Tuning a minibinder against a biotin carboxyl carrier protein

The target is the biotin carboxyl carrier protein of acetyl-CoA carboxylase from an unclassified Planctomycetota bacterium, or possibly one domain of it. The site is a patch of strands and loops that mixes hydrophobic and charged side chains.

The target sequence: MKTRRHLIVERASEASAGRVRLLSPGVGWFGQALPKGQILAPDANAGVLETLGNFTELVVPPGVIGRIANAAPNRYLEPVEYGQVLYELDAFEGAIDAEEEVVDEIEGGLAVRAPFAGRFWHRPAPGDPAFVEAGDEIVTGRTIGLLEVMKTFSHVHYEGAGLPARARVVRLVAGDGDEVAAGDPLLVVE

The starting 66-residue minibinder: GMTTKELREEAKLLFGDLGYTLIENKNDKMVYEKEKGEDTIYVYPYFDPDDDDYVEVEEEPVPNEQ

Predicted complex (target, then binder):
Amino acid sequence: MKTRRHLIVERASEASAGRVRLLSPGVGWFGQALPKGQILAPDANAGVLETLGNFTELVVPPGVIGRIANAAPNRYLEPVEYGQVLYELDAFEGAIDAEEEVVDEIEGGLAVRAPFAGRFWHRPAPGDPAFVEAGDEIVTGRTIGLLEVMKTFSHVHYEGAGLPARARVVRLVAGDGDEVAAGDPLLVVE
Amino acid sequence: GMTTKELREEAKLLFGDLGYTLIENKNDKMVYEKEKGEDTIYVYPYFDPDDDDYVEVEEEPVPNEQ
Repeated sequence: MKTRRHLIVERASEASAGRVRLLSPGVGWFGQALPKGQILAPDANAGVLETLGNFTELVVPPGVIGRIANAAPNRYLEPVEYGQVLYELDAFEGAIDAEEEVVDEIEGGLAVRAPFAGRFWHRPAPGDPAFVEAGDEIVTGRTIGLLEVMKTFSHVHYEGAGLPARARVVRLVAGDGDEVAAGDPLLVVE
Repeated sequence: GMTTKELREEAKLLFGDLGYTLIENKNDKMVYEKEKGEDTIYVYPYFDPDDDDYVEVEEEPVPNEQ
């Protein structure tokens, strides 16, 4: 049995000073820590916490992207407490600023747009079926693809203000393996 | 899965490594204590002697009186 939990986000109150810190959501043995220099992006795996035989996959929470600034623990498993800092992140310029939200209409419907820059993939692995295809009916939360940044893969979900909770995929705009910028359209729904 | 005895031994290793002191040790729970800044942190592993798969851990920070 495998539980997934978001790391706790602690932000500096002022952007000019601010690193984001990601804290342990519980006590336990922390393993599979990602190394300094790696990019963390939403929904990416960020390690494992084992608490008295219960395993928790640690997950980067929504709205968090950054480059790991601290060294991984020297130990294979590191004992950690609730609220202990596991990652310190430096800013990563490929993320969408919340102030840049735009009206999503595009030829043929409403666009679902990339939350940050990266390489967009249609499928979980080569040879697998695509997450979505034209004609599919999808609901909020459906995985529509992966965004890859520096070998870190993040699930991209159908979501966003102004998008209907249930929609039909009209077309995929970003191609499989395409480089996209933050805000680039990935697919069109109606 | 781990037996209740194995879970109790794991708790001693984990909380010992984190610097906690065991202050209560009963069949269905342990209480660990550690001073941390202006707080005392209590950690409570709970066990069920009749269910080897049961364990829950609660943490409680209590401000020190000043």

All structures and binding effects described here come from computation, with nothing measured at the bench. Each variant makes one or two swaps in the running best binder, initially the starting design, and is compared with it.

What happens to affinity with M2N/D17M? Binder M2 grazes target G53, while binder D17 rests on target W29 and P79 and forms a salt bridge with R75. Predicted affinity holds steady, so the starting design stays. N2 remains peripheral, and M17 keeps the packing without the salt bridge, suggesting that this charge pair is dispensable.

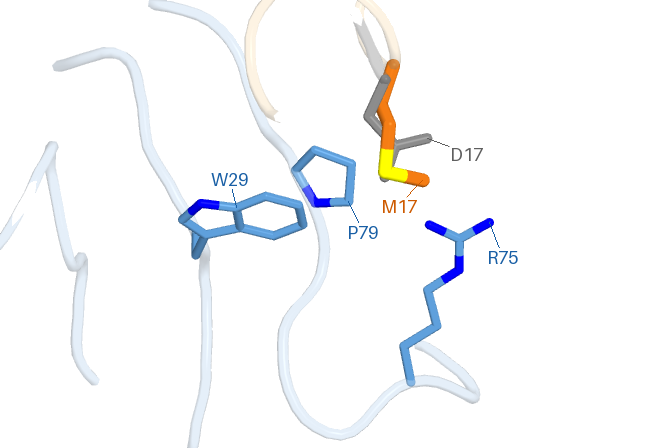
D17M near target W29, R75 and P79, with the old side chain gray, the new one orange and target residues blue. Throughout, dashed lines are the polar contacts of just the one model drawn; only those that persist from model to model count as bonds in the text.

Would you agree that L7K, replacing a helix leucine that leans on target L52, makes a better binder? The prediction agrees, and this becomes the running best. K7 still lies against target L52 and adds a hydrogen bond to its backbone. Lysine may fit because it combines a greasy stem with a polar tip.

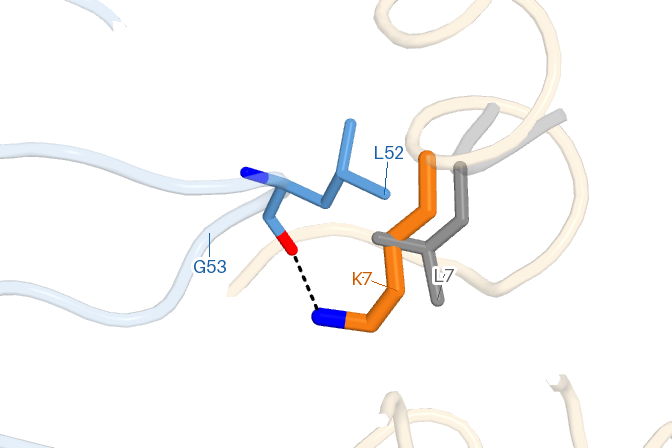
L7K beside target L52 and G53.

Is D17L/P45I likely to strengthen binding? Binder D17 currently meets target R75 and P79, and binder P45 hardly reaches target L52. Yes, predicted binding improves, and both swaps carry forward. L17 settles on target W29 and I45 on target L52, although binder K7 loses its hydrogen bond. Isoleucine generally suits a strand better than proline, but either swap could contribute.

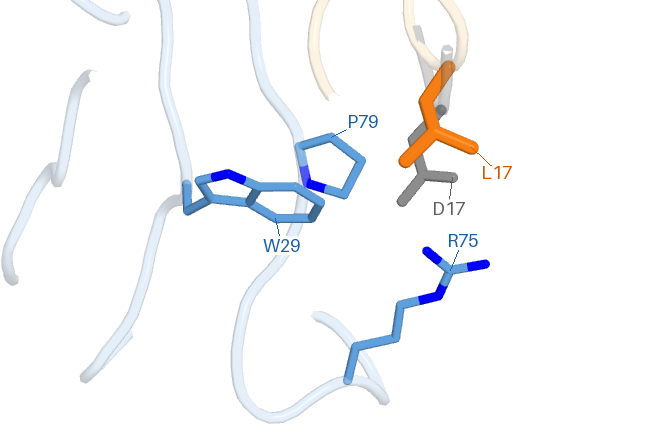
D17L with target W29, R75 and P79.

Does K7Y/I45L gain or lose affinity? Both original residues sit against target L52. It loses affinity in the model and is dropped. Both replacements still touch L52, and Y7 also reaches target G53, so the contacts leave the loss unexplained.

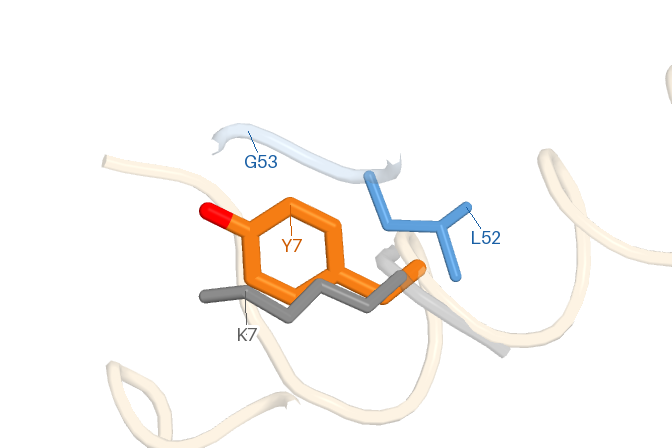
K7Y next to target L52 and G53.

What is your call on E10R/A11M: keep, cut or indifferent? Binder E10 hydrogen-bonds to target W29, and both old residues touch target L52. Cut, as predicted binding is far worse. R10 trades its contacts for a salt bridge with target E50. M11 stays on target L52, but binder I45 comes off it, and binder V55 loses a backbone hydrogen bond to target N54. Crowding may be part of the cost.

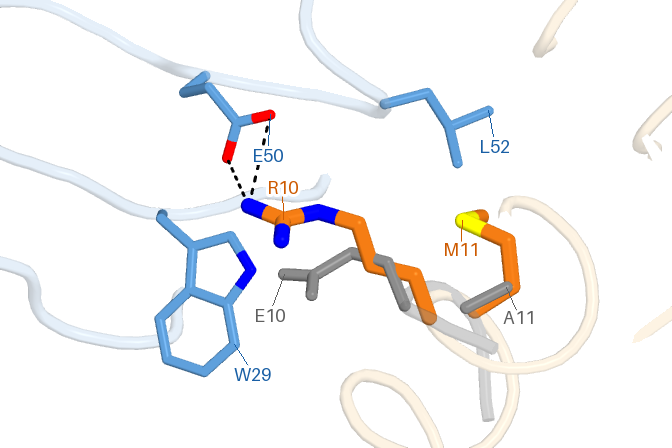
E10R/A11M among target W29, E50 and L52.

How does affinity respond to L17E/K34R? Binder L17 lies on target W29, and binder K34 pairs with target E81. Computed affinity is about level, and the running best stands. E17 contacts target P79 and forms a salt bridge with R75, while R34 keeps the bridge to target E81. Position 17 seems to accept either acidic or hydrophobic chemistry.

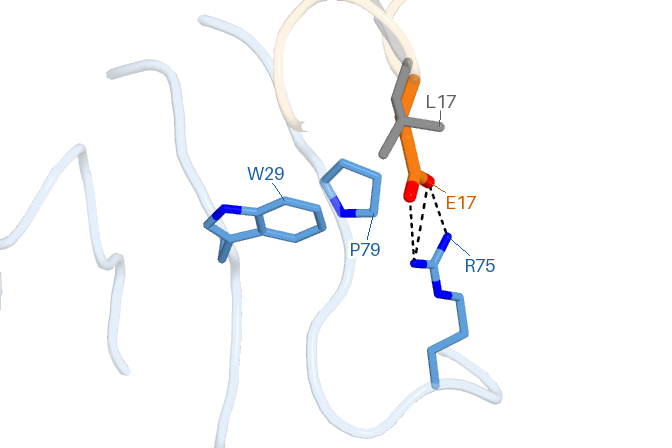
L17E with target W29, R75 and P79.

L13A/L14K makes a better binder: agree or disagree? Binder L13 touches target W29, and binder L14 nestles among target V27, G28, W29 and P79. Disagree, since it is predicted to bind far worse. A13 has no stable contact, and K14 retains only target W29 while pairing with E50. A salt bridge is probably poor compensation for that much hydrophobic packing.

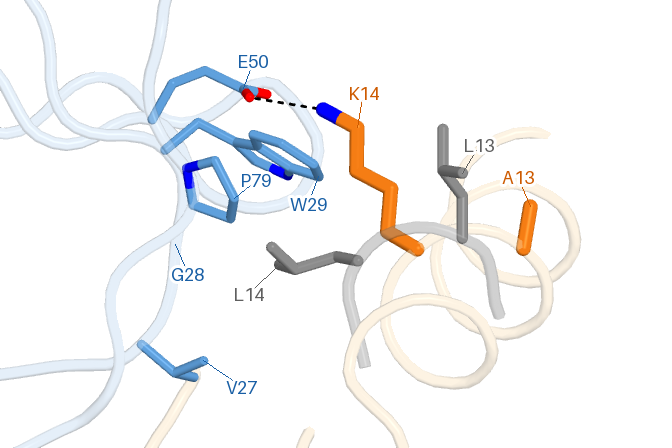
L13A/L14K against target V27, G28, W29, E50 and P79.

Should we expect tighter binding from F15L/K36R? Binder F15 rests on target V27, and binder K36 lies along target E81 in a salt bridge. Yes, modelled binding improves, making this the running best. Both replacements preserve those contacts, and R36 adds a hydrogen bond to the backbone of target Y82. Arginine's branched head may help by serving two partners, though its effect cannot be separated from that of L15.

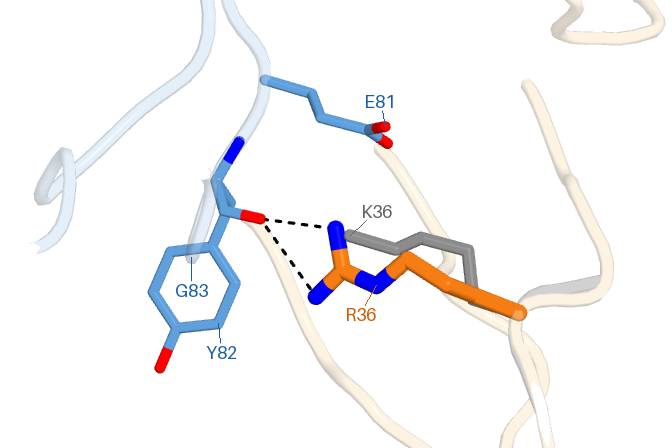
K36R beside target E81, Y82 and G83.

Is affinity gained or lost with E10Y? The binder's glutamate hydrogen-bonds to target W29 and touches L52. Predicted affinity drops, so E10 stays. Y10 lacks the hydrogen bond and only skims target L52, which binder K7 also leaves. A compact carboxylate probably meets the tryptophan's ring NH more easily than a bulky phenol can.

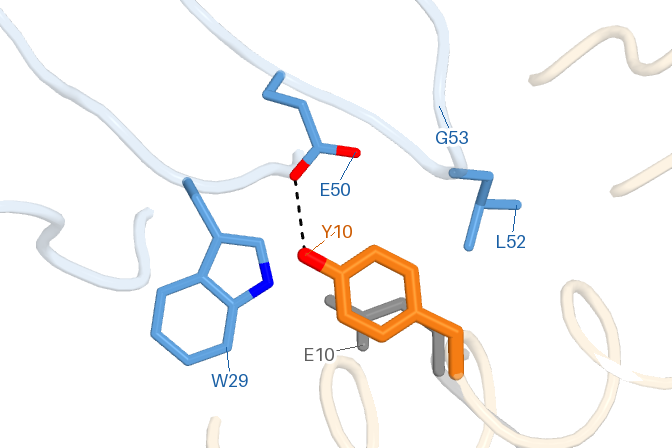
E10Y near target W29, E50, L52 and G53.

Keep, cut or shrug at L13R/E59H? Binder L13 now just brushes target W29, while binder E59 contacts target G26 and Y82 and hydrogen-bonds to the V27 backbone. Shrug, because predicted binding is flat, and neither swap is kept. R13 leans on target W29, and H59 retains glutamate's contacts while adding packing against target V27. Position 59 apparently needs no negative charge.

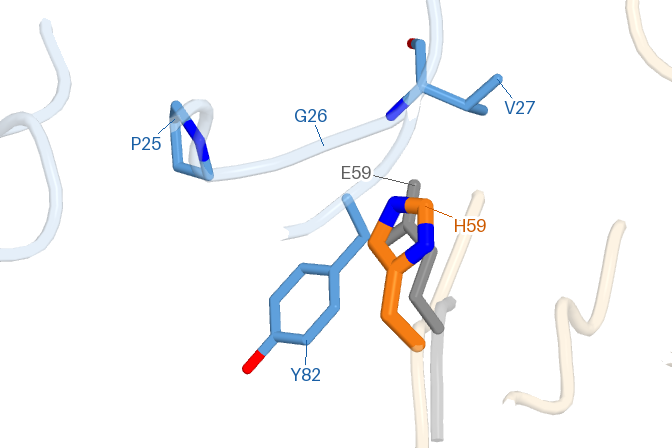
E59H with target P25, G26, V27 and Y82.

What does K34N/R36H do to affinity? Both old residues form salt bridges with target E81, and R36 also bonds to target Y82's backbone. Modelled affinity holds, leaving the running best in place. N34 scarcely reaches E81, but H36 sits against it and makes a hydrogen bond. That polar contact may be an adequate substitute for the charge pairs.

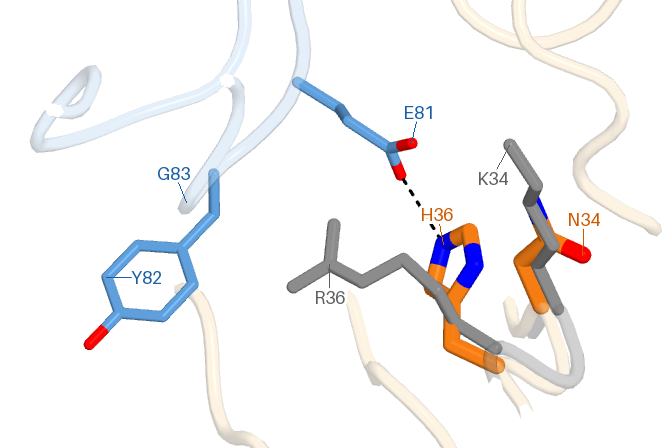
K34N/R36H near target E81, Y82 and G83.

Would you accept the claim that E10D/R36K beats the running best? Binder E10 engages target W29 and L52, and binder R36 engages target E81 and Y82. The prediction puts them about equal, so nothing carries forward. D10 keeps both contacts, suggesting that a shorter acid serves. K36 holds target E81 but loses the bond to Y82, which therefore looks optional.

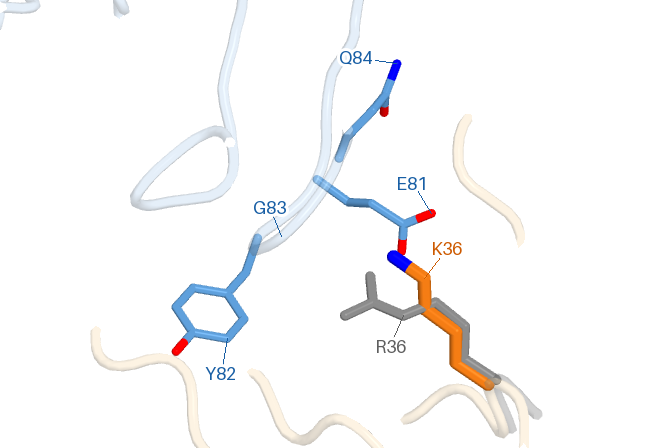
R36K beside target E81, Y82, G83 and Q84.

Is E10F/Y20W likely to improve binding? Binder E10 hydrogen-bonds to target W29, as binder Y20 does to target E81. No, it is predicted to weaken binding greatly. W20 maintains its bond, but F10 cannot, and it only grazes target L52, from which binder K7 again separates. The resemblance to E10Y points toward position 10, although W20 may add to the damage.

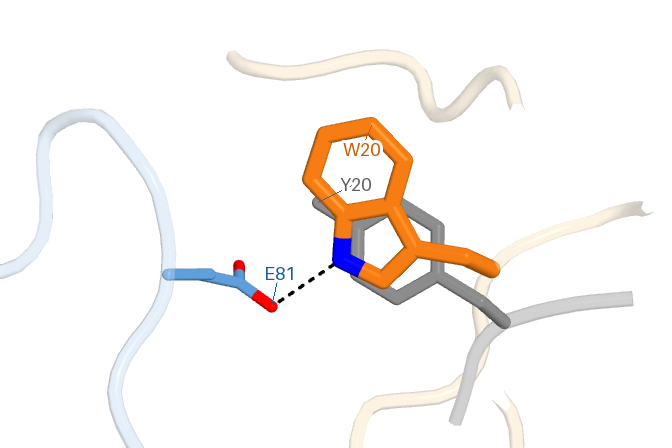
Y20W alongside target E81.

Does P61A, replacing a strand proline that rests on target Y82, gain or lose affinity? Neither, as computed affinity is conserved, and the proline stays. A61 makes only glancing contact with the tyrosine, so this packing probably contributes little.

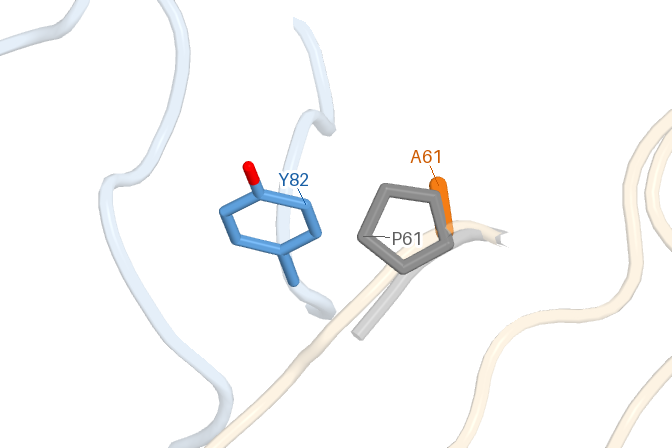
P61A next to target Y82.

Would you keep A11Y/L14Q, cut it or call it even? Binder A11 sits against target L52, and binder L14 covers target V27, G28, W29 and P79. Cut it, for predicted binding falls sharply. The model cannot place the binder reliably, so the new contacts are unknown. Extra bulk at 11 and polarity at 14 are both plausible causes.

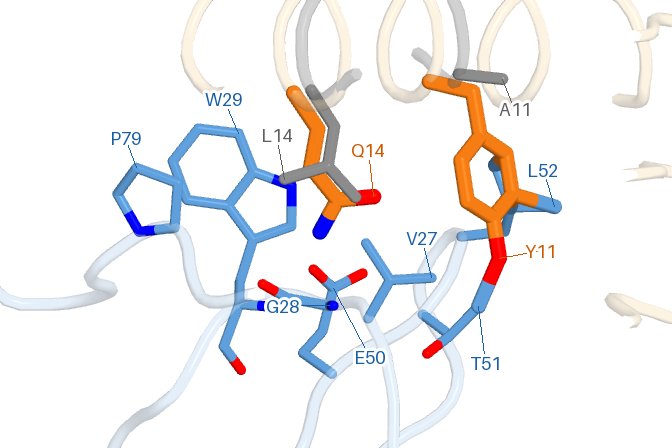
A11Y/L14Q with target residues including V27, W29, L52 and P79.

Where does affinity go with L18Y/I45V? Binder L18 spans target P79, V80 and E81, and binder I45 presses on target L52. It falls in the prediction. Y18 keeps its packing and adds hydrogen bonds to the backbones of target P79 and V80, but V45 hardly reaches target L52. Binder L14, L17 and Y20 each lose a contact, so disturbed neighbours and the shorter valine may outweigh the new bonds.

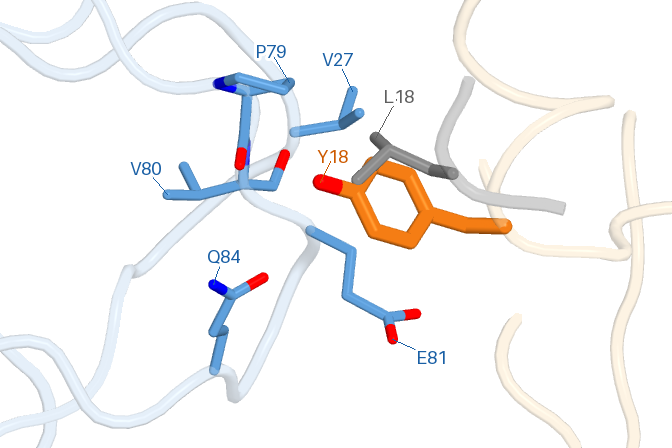
L18Y among target V27, P79, V80, E81 and Q84.

K7Q/R36M improves on the running best: true or false? Binder K7 touches target L52, and binder R36 bonds with target E81 and Y82. False, as modelled binding is far worse. Q7 still meets target L52, while M36 lies against target E81 without any polar bond. Covering a carboxylate with a nonpolar side chain may be costly, though Q7 could share the blame.

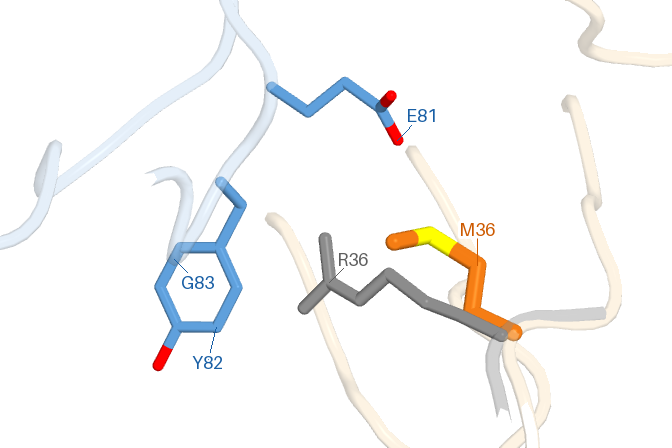
R36M near target E81, Y82 and G83.

The best design overall carries L7K/F15L/D17L/K36R/P45I and is predicted to bind far better than the start.

Its sequence: GMTTKEKREEAKLLLGLLGYTLIENKNDKMVYEKERGEDTIYVYIYFDPDDDDYVEVEEEPVPNEQ

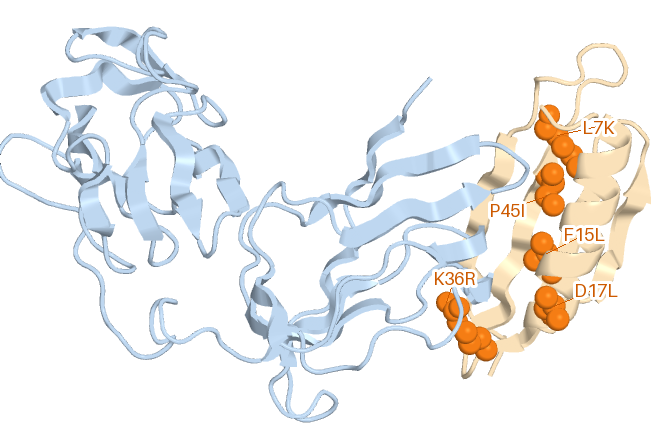
The final complex, with the target pale blue, the binder pale orange and side chains that differ from the start as orange spheres.

The predictions favor a binder that surrounds target L52, using lysine at 7, a small alanine at 11 and isoleucine at 45. Binder leucines at 14, 15 and 18 cover the neighbouring hydrophobic surface formed by target V27, W29, P79 and V80. Two polar features complete the fit: an acid at binder position 10 to hydrogen-bond with target W29, and a hydrogen-bond donor such as arginine at 36, which joins binder Y20 at target E81. Binder positions 17, 34, 59 and 61 appear more forgiving.

An aromatic residue at 10 is the clearest thing to avoid. Paired swaps also caution, less directly, against bulk at 11, polarity at 14, a shortened side chain at 45 and a nonpolar one at 36. On this surface, the predictions favor preserving close packing over trading it for an extra salt bridge or hydrogen bond.